# Side-chain replacements in a minibinder against UPF0234 protein C0617_11405

The target was the bacterial UPF0234 protein C0617_11405.

Target sequence: MPSFDIVSKADMQEVDNAVNQTSKEIAQRYDFKGTHNEIALEEDSILLLGADDYKLDAMIDVLKGKLVRRSVSPKCLDFGKKEPASGGAVRQRVAIVQGVSKEKGKEIVKIVKETKIKVQAQIMEDQVRVTGKKIDDLQEVMGLLKKKDLGIELQFVNMRS

Starting binder: QRDEEAIREARRLRFRLFRRLRRRLERKQGENSGMTEAEVFRLLRQFSRAYYQALEENPRKTPEVLRRVFRRFIRALR

Modelled complex:
């Protein structure tokens, strides 16, 4: 039976490159000079330390610009709570979203049902599988989902006839 | 190719050693050592810079360089 999968994946090589470029720019810019501002990548999150809230937000703006230039949607970033650190500094952990969450999967299933197109949407751990008898129906659902703003970046893969 | 596999291997090692270093630095910070959060981040950035430099110079030798740099950091924390 024809099907395709809905996934959400960030290109971690490009995220790594964007974080590195952000760190280099912050080290050279005059408006960061004389203050302690740091950015580092862990396996699944970005750690930020700003000398103050303004500097932290400025680092995030730089990071987003680097991501966009590398064709990585900033929608892959899930911003954690800003927390105070010593000396008036502000820290923030930014998770890198991989996969379709259960909550987002339920939203996708609801949207698919509302189309009234004869397909089935099934949540599968970190993705959603859409199955139907007609390839044209699958392509129509895919097109509708591409137009929706779901707050995360989606990829449509594994088309099977 | 062979360089792509070497790069992937080095990246996996980089994240593993980065996490071990971060945990060690945070433990040292919690021991009332005078180590600040800014110093923890700065040392983590120094480790990351060593990774990027080693990768640019020779991807196949990057794991060796990372292990050497990691051990140097750990020894300095004693």
């Amino acid at each position: 039976m024809p099907s395709f999968d809905i996934v959400s994946k960030a290109d971690m090589q490009e995220v790594d490159n964007a974080v590195n470029q952000t760190s280099k720019e912050i080290a050279q810019r005059y408006d960061f000079k004389g203050t302690h501002n740091e950015i580092a990548l862990e396996e699944d999150s970005i750690l930020l330390l700003g000398a103050d809230d303004y500097k932290l937000d400025a680092m995030i703006d730089v990071l987003k610009g680097k991501l966009v230039r590398r064709s990585v949607s900033p929608k892959c970033l899930d911003f954690g709570k800003k927390e105070p650190a010593s000396g008036g500094a502000v820290r923030q952990r930014v998770a890198i979203v991989q996969g379709v969450s259960k909550e987002k999967g339920k939203e996708i299933v609801k949207i698919v049902k509302e189309t009234k197109i004869k397909v089935q949407a099934q949540i599968m751990e970190d993705q959603v599988r859409v199955t139907g008898k007609k390839i044209d129906d699958l392509q129509e659902v895919m097109g509708l989902l591409k137009k929706k703003d779901l707050g995360i970046e989606l990829q449509f893969v594994n088309m099977r006839s | 190719q062979r360089d792509e596999e070497a790069i992937r291997e080095a990246r996996r090692l980089r994240f593993r050693l980065f996490r071990r270093l971060r945990r060690r630095l945070e433990r040292k910070q919690g021991e009332n050592s005078g180590m600040t959060e800014a110093e923890v981040f700065r040392l983590l950035r120094q480790f990351s810079r060593a990774y990027y430099q080693a990768l640019e110079e020779n991807p196949r030798k990057t794991p060796e360089v990372l292990r050497r740099v990691f051990r140097r950091f750990i020894r300095a924390l004693r």

All structures and binding effects described here were computed by a prediction model, not measured in a laboratory.

## F41H/R42E

In the binder's second helix, Phe41 rested against target Glu38, Leu47 and Leu49, while Arg42 grazed Glu38. Replacing both gave a predicted loss, and the starting design remained the incumbent. The mutant could not be placed reliably. Histidine probably suited the leucines less well, and glutamate may have repelled Glu38.

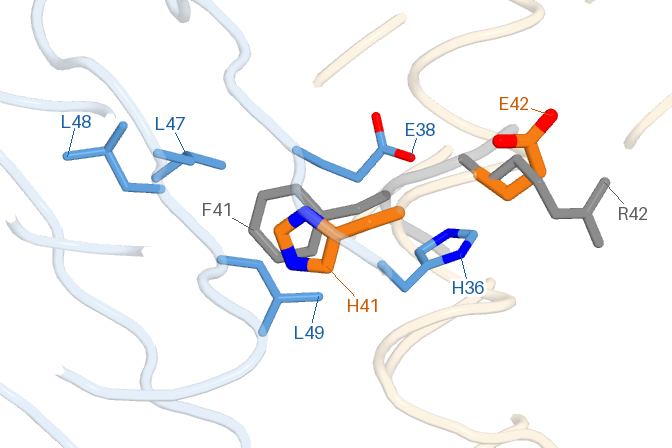
F41H/R42E beside target Glu38, Leu47 and Leu49, with old side chains gray, new ones orange and target residues blue. In every panel, a dashed line is a polar contact in that particular model; only those that persist from model to model count as bonds in the text.

## F18K/R22M

In the first helix, Phe18 lay against target Ala40 and Glu42. Arg22 formed a salt bridge with that glutamate but also sat near the like-charged target Arg93. The mutant was a poorer predicted binder. Its pose was uncertain, but giving up an aromatic surface and an ion pair together may have loosened this helix's hold.

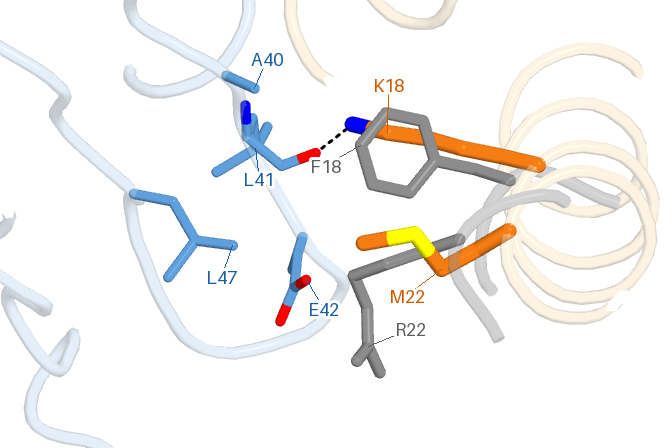
F18K/R22M near target Ala40, Leu41 and Glu42.

## R11Y/Y52H

Arg11, in the first helix, only brushed target Gln13. Tyr52, in the second, contacted target Asp16 and Asn20, hydrogen-bonding to the aspartate's side chain and backbone. These replacements brought a large predicted gain, and the mutant became the incumbent.

Tyr11 lay along target Met12, Gln13 and Asp16, while His52 kept a hydrogen bond to Asp16 and touched Asn17 and Asn20. The pose shifted: binder Phe41 reached target Ala40 and Leu48, and binder Leu44 met Ala40, although Phe18 lost its packing. The compact, polar histidine may have let the second helix settle closer, but the new tyrosine could equally have been responsible.

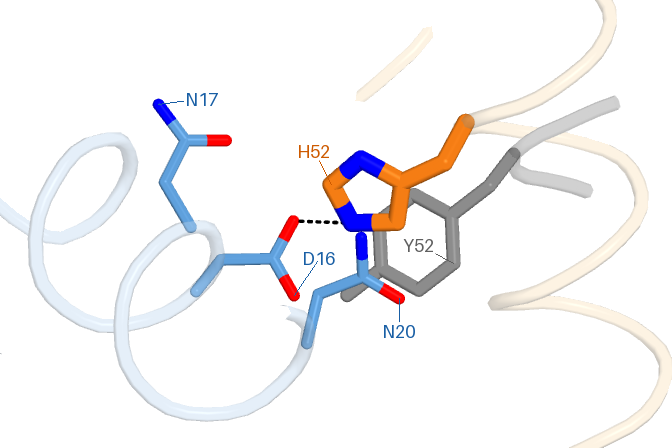
Y52H with target Asp16, Asn17 and Asn20.

## S48N/A50V

Both positions lay in the second helix, where Ser48 skimmed target Asn20 and Ala50 had no lasting contact. The pair was predicted to impair binding. Asn48 only grazed target Ala40 and Leu41, and Val50 made no stable contact. In a shifted pose, binder Phe18 recovered its packing, but Tyr11 left target Met12 and Asp16, Phe41 left Ala40, and Arg22 approached target Arg93. That rearrangement may have been the cost, though which replacement drove it was unclear.

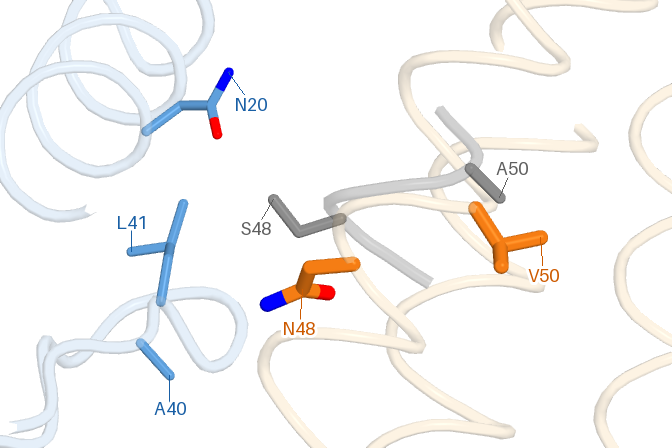
S48N/A50V with target Asn20, Ala40 and Leu41.

## E37D/Q53E

Glu37, in the second helix, formed a salt bridge with target Arg91, whereas Gln53 had no consistent partner. A predicted gain followed, and both replacements were carried forward. Asp37 preserved the bridge, Glu53 remained unengaged, and binder Phe18 returned to target Glu42. A shorter acid may hold the ion pair with less flexibility, but these small contact changes did not clearly explain the gain.

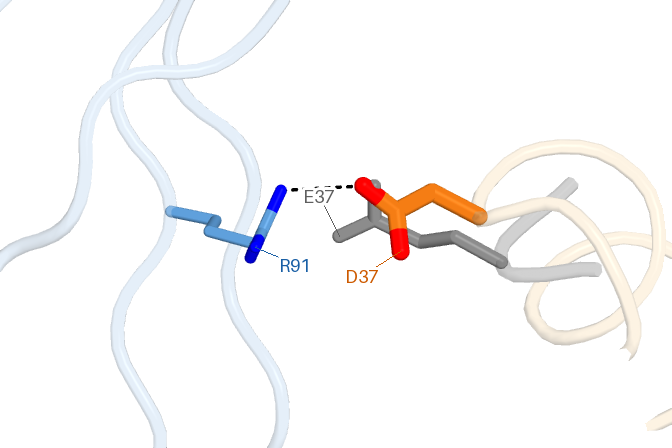
E37D with target Arg91.

## F18R/R45N

Phe18 leaned on target Glu42, and Arg45, in the second helix, made a salt bridge with target Glu38. Predicted binding fell sharply when both were replaced. Arg18 made only glancing contacts with target residues 40 to 42. Asn45 hydrogen-bonded to Glu38 and the backbone of target Ile39, while binder Phe41 lost target Leu48. Neutral hydrogen bonds apparently could not make up for the missing ion pair and aromatic packing.

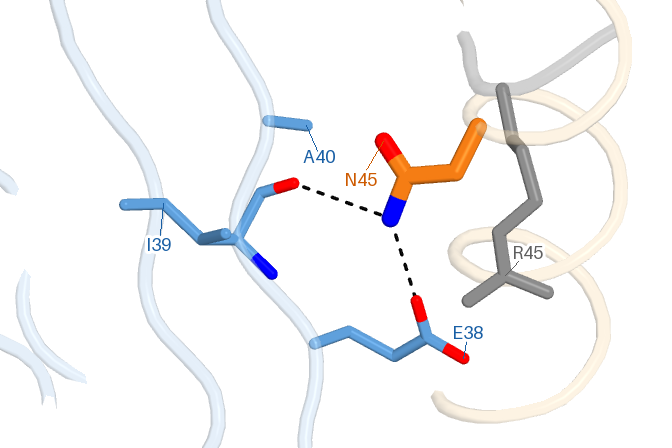
R45N with target Glu38, Ile39 and Ala40.

## R45E/S48E

This mutant placed acids at Arg45, the partner of target Glu38, and at Ser48, which lightly touched target Asn20. The result was a large predicted loss. No dependable pose emerged. Reversing the charge at position 45 probably turned attraction into repulsion, and a second carboxylate may have been unwelcome on so acidic a surface.

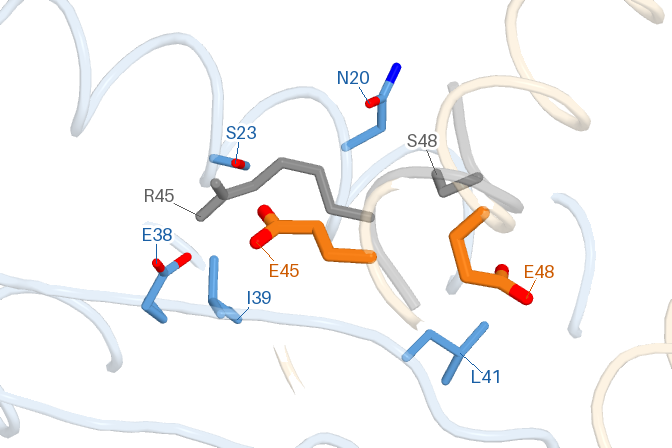
R45E/S48E laid onto the incumbent's pose, near target Asn20, Glu38 and Leu41.

## F15L/F18S

In the first helix, Phe15 covered target Leu41, Glu42 and Glu43, with Phe18 also against Glu42. Exchanging them for smaller residues was predicted to impair binding severely. Leu15 retained only Glu43, and Ser18 scarcely reached Glu42, although binder Arg45 added packing with target Glu38. The broad rings had probably covered this strand end and loop in a way that smaller side chains could not.

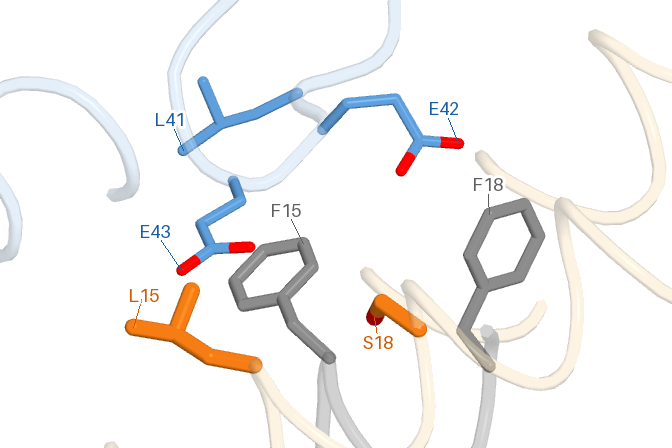
F15L/F18S with target Leu41, Glu42 and Glu43.

## R45T/H52K

Arg45 paired with target Glu38, while His52 hydrogen-bonded to target Asp16 and contacted Asn20. This mutant was a much poorer predicted binder. Lys52 formed a salt bridge with Asp16 and still met Asn20, but Thr45 hardly reached target Glu38 or Ala40. The new ion pair seemingly did not offset the one removed, though lysine may also have fitted less well than histidine.

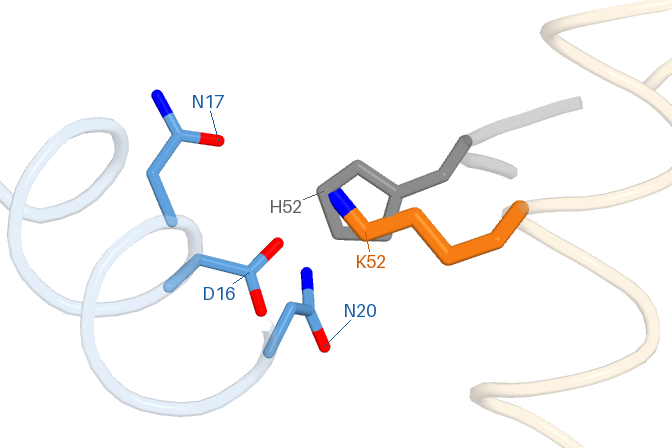
H52K with target Asp16, Asn17 and Asn20.

## F15L/R45H

The replacements fell on Phe15, which spanned target residues 41 to 43, and Arg45, the counter-charge to target Glu38. Together they produced a large predicted loss. The model found no convincing arrangement. Leucine offers less surface than phenylalanine, and histidine is shorter than arginine and mostly neutral, so each helix may have lost an anchor.

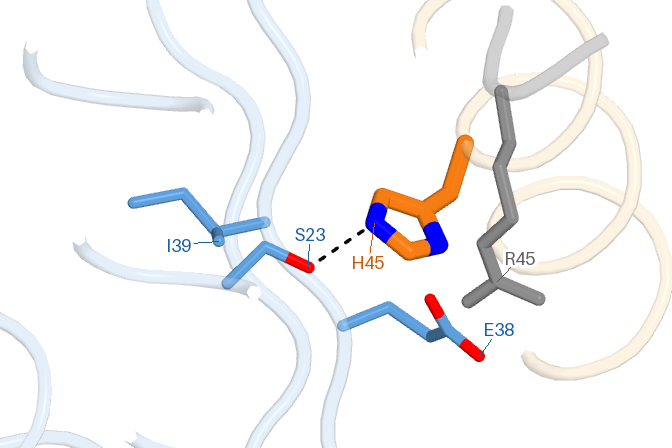
R45H with target Ser23, Glu38 and Ile39.

## R19K/S48E

Arg19, in the first helix, formed a salt bridge with target Glu43; Ser48 had only its marginal contact with target Asn20. The changes were predicted to impair binding greatly. Glu48 nevertheless met target Ala40 and Leu41, hydrogen-bonding to the latter's backbone, and binder Arg45 gained a hydrogen bond to target Ser23. However, Lys19 merely brushed target Glu42, and binder Tyr11 lost Asp16. Lysine may have lacked the reach to keep the bridge, and the added acid may have carried an electrostatic penalty.

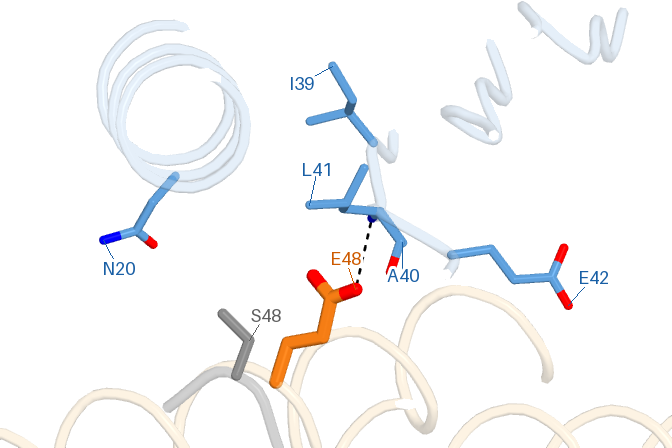
S48E with target Ala40, Leu41 and Glu42.

## R22Q/S48N

Arg22 was salt-bridged to target Glu42, and Ser48 still only skimmed target Asn20. The mutant proved a better predicted binder and became the incumbent.

Gln22 held Glu42 through a hydrogen bond, and Asn48 bonded to the backbone of target Leu41. Binder Thr36 and Ala38 gained contacts with target Ser86 and Leu49, respectively, while Tyr11 lost Asp16. A neutral amide may suit position 22 because it can engage Glu42 without repelling nearby target Arg93. S48N had earlier accompanied a predicted loss without forming this backbone bond, so its value may depend on context.

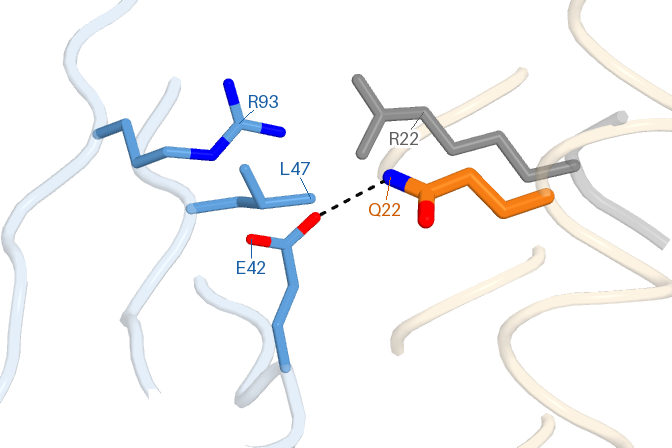
R22Q with target Glu42, Leu47 and Arg93, the previous binder laid onto the new pose.

## R14F/D37K

Arg14, in the first helix, paired with target Asp16. Asp37 bridged to target Arg91, touched Ala85 and hydrogen-bonded with Ser86. Replacing them led to a large predicted loss. The binder's placement became uncertain, probably because phenylalanine could not supply an ion pair and lysine would face a like charge in Arg91.

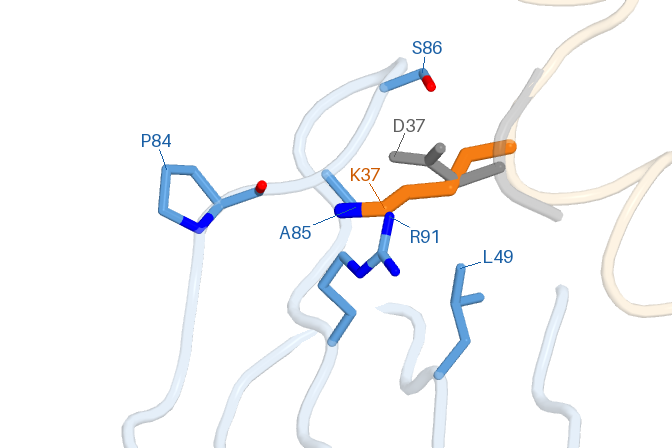
D37K laid onto the incumbent's pose, near target Ala85, Ser86 and Arg91.

## F15L/F41L

Phe15 lay across target residues 41 to 43, and Phe41 sat among target Glu38, Leu47, Leu48, Leu49 and Arg91. The double leucine mutant was a far poorer predicted binder. It had no trustworthy pose. Because leucine is also nonpolar, the result suggested that ring size and shape mattered at one or both sites.

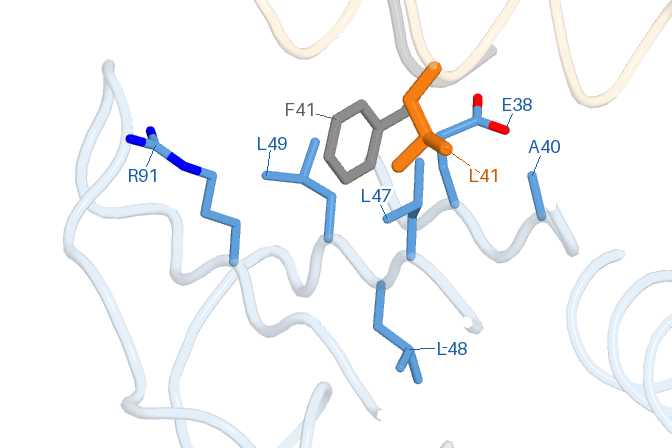
F41L with target Glu38, Leu47, Leu48, Leu49 and Arg91.

## L44Q/H52N

In the second helix, Leu44 lightly touched target Ala40 and Leu47, while His52 hydrogen-bonded to target Asp16 and lay against it and Asn20. Amides at both positions were predicted to impair binding markedly. The complex could not be modelled with confidence. Glutamine may have been too polar beside the hydrophobic patch, and asparagine too short to reproduce the histidine's contacts.

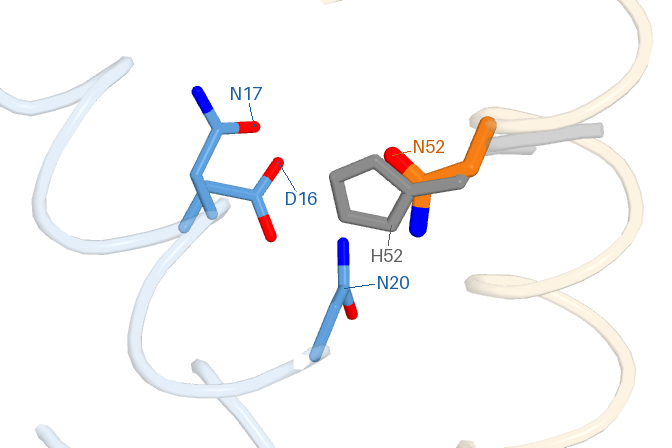
H52N with target Asp16, Asn17 and Asn20.

## R14W/F18L

Arg14 supplied a salt bridge to target Asp16, and Phe18 rested on target Leu41 and Glu42. For this pair, the predicted loss was large. With no reliable pose, the cause could only be inferred: tryptophan removed the charge facing Asp16, and leucine offered less surface than the ring it replaced.

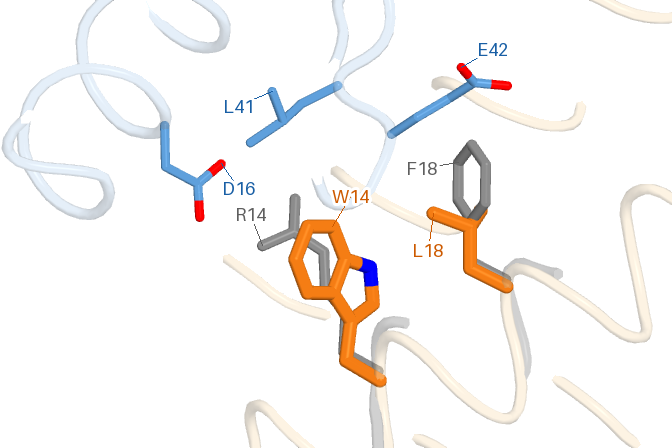
R14W/F18L laid onto the incumbent's pose, with target Asp16, Leu41 and Glu42.

## The final design and the target's preferences

The best design carried R11Y/R22Q/E37D/S48N/Y52H/Q53E. It was a far better predicted binder than the start, with a confidently modelled interface.

Final binder: QRDEEAIREAYRLRFRLFRRLQRRLERKQGENSGMTDAEVFRLLRQFNRAYHEALEENPRKTPEVLRRVFRRFIRALR

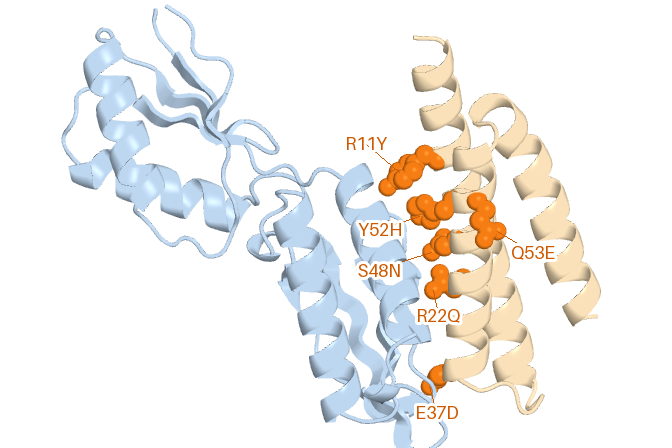
The whole final complex, with the target pale blue, the binder pale orange and side chains that differ from the start as orange spheres.

Since replacements always came in pairs, preferences at single positions remain inferences. The predictions favored an aromatic core: binder Phe41 on the target strand bearing Leu47 to Leu49, and Phe15 and Phe18 over target residues 41 to 43. Around it they favored matched charges, with binder Arg14, Arg19 and Arg45 facing target Asp16, Glu43 and Glu38, and binder Asp37 facing target Arg91.

Polar side chains completed the favored interface: binder His52 at target Asp16, Gln22 at target Glu42 and, depending on context, Asn48 at the backbone of target Leu41. Tyr11 and Glu53 arrived with predicted gains but had no firm role in the final contacts.

The predictions argued against shrinking the phenylalanines or making them polar, replacing arginines 14, 19 or 45, reversing the charge at 37, and placing an acid at 48. A new hydrogen bond or salt bridge did not rescue any mutant that gave up one of these anchors.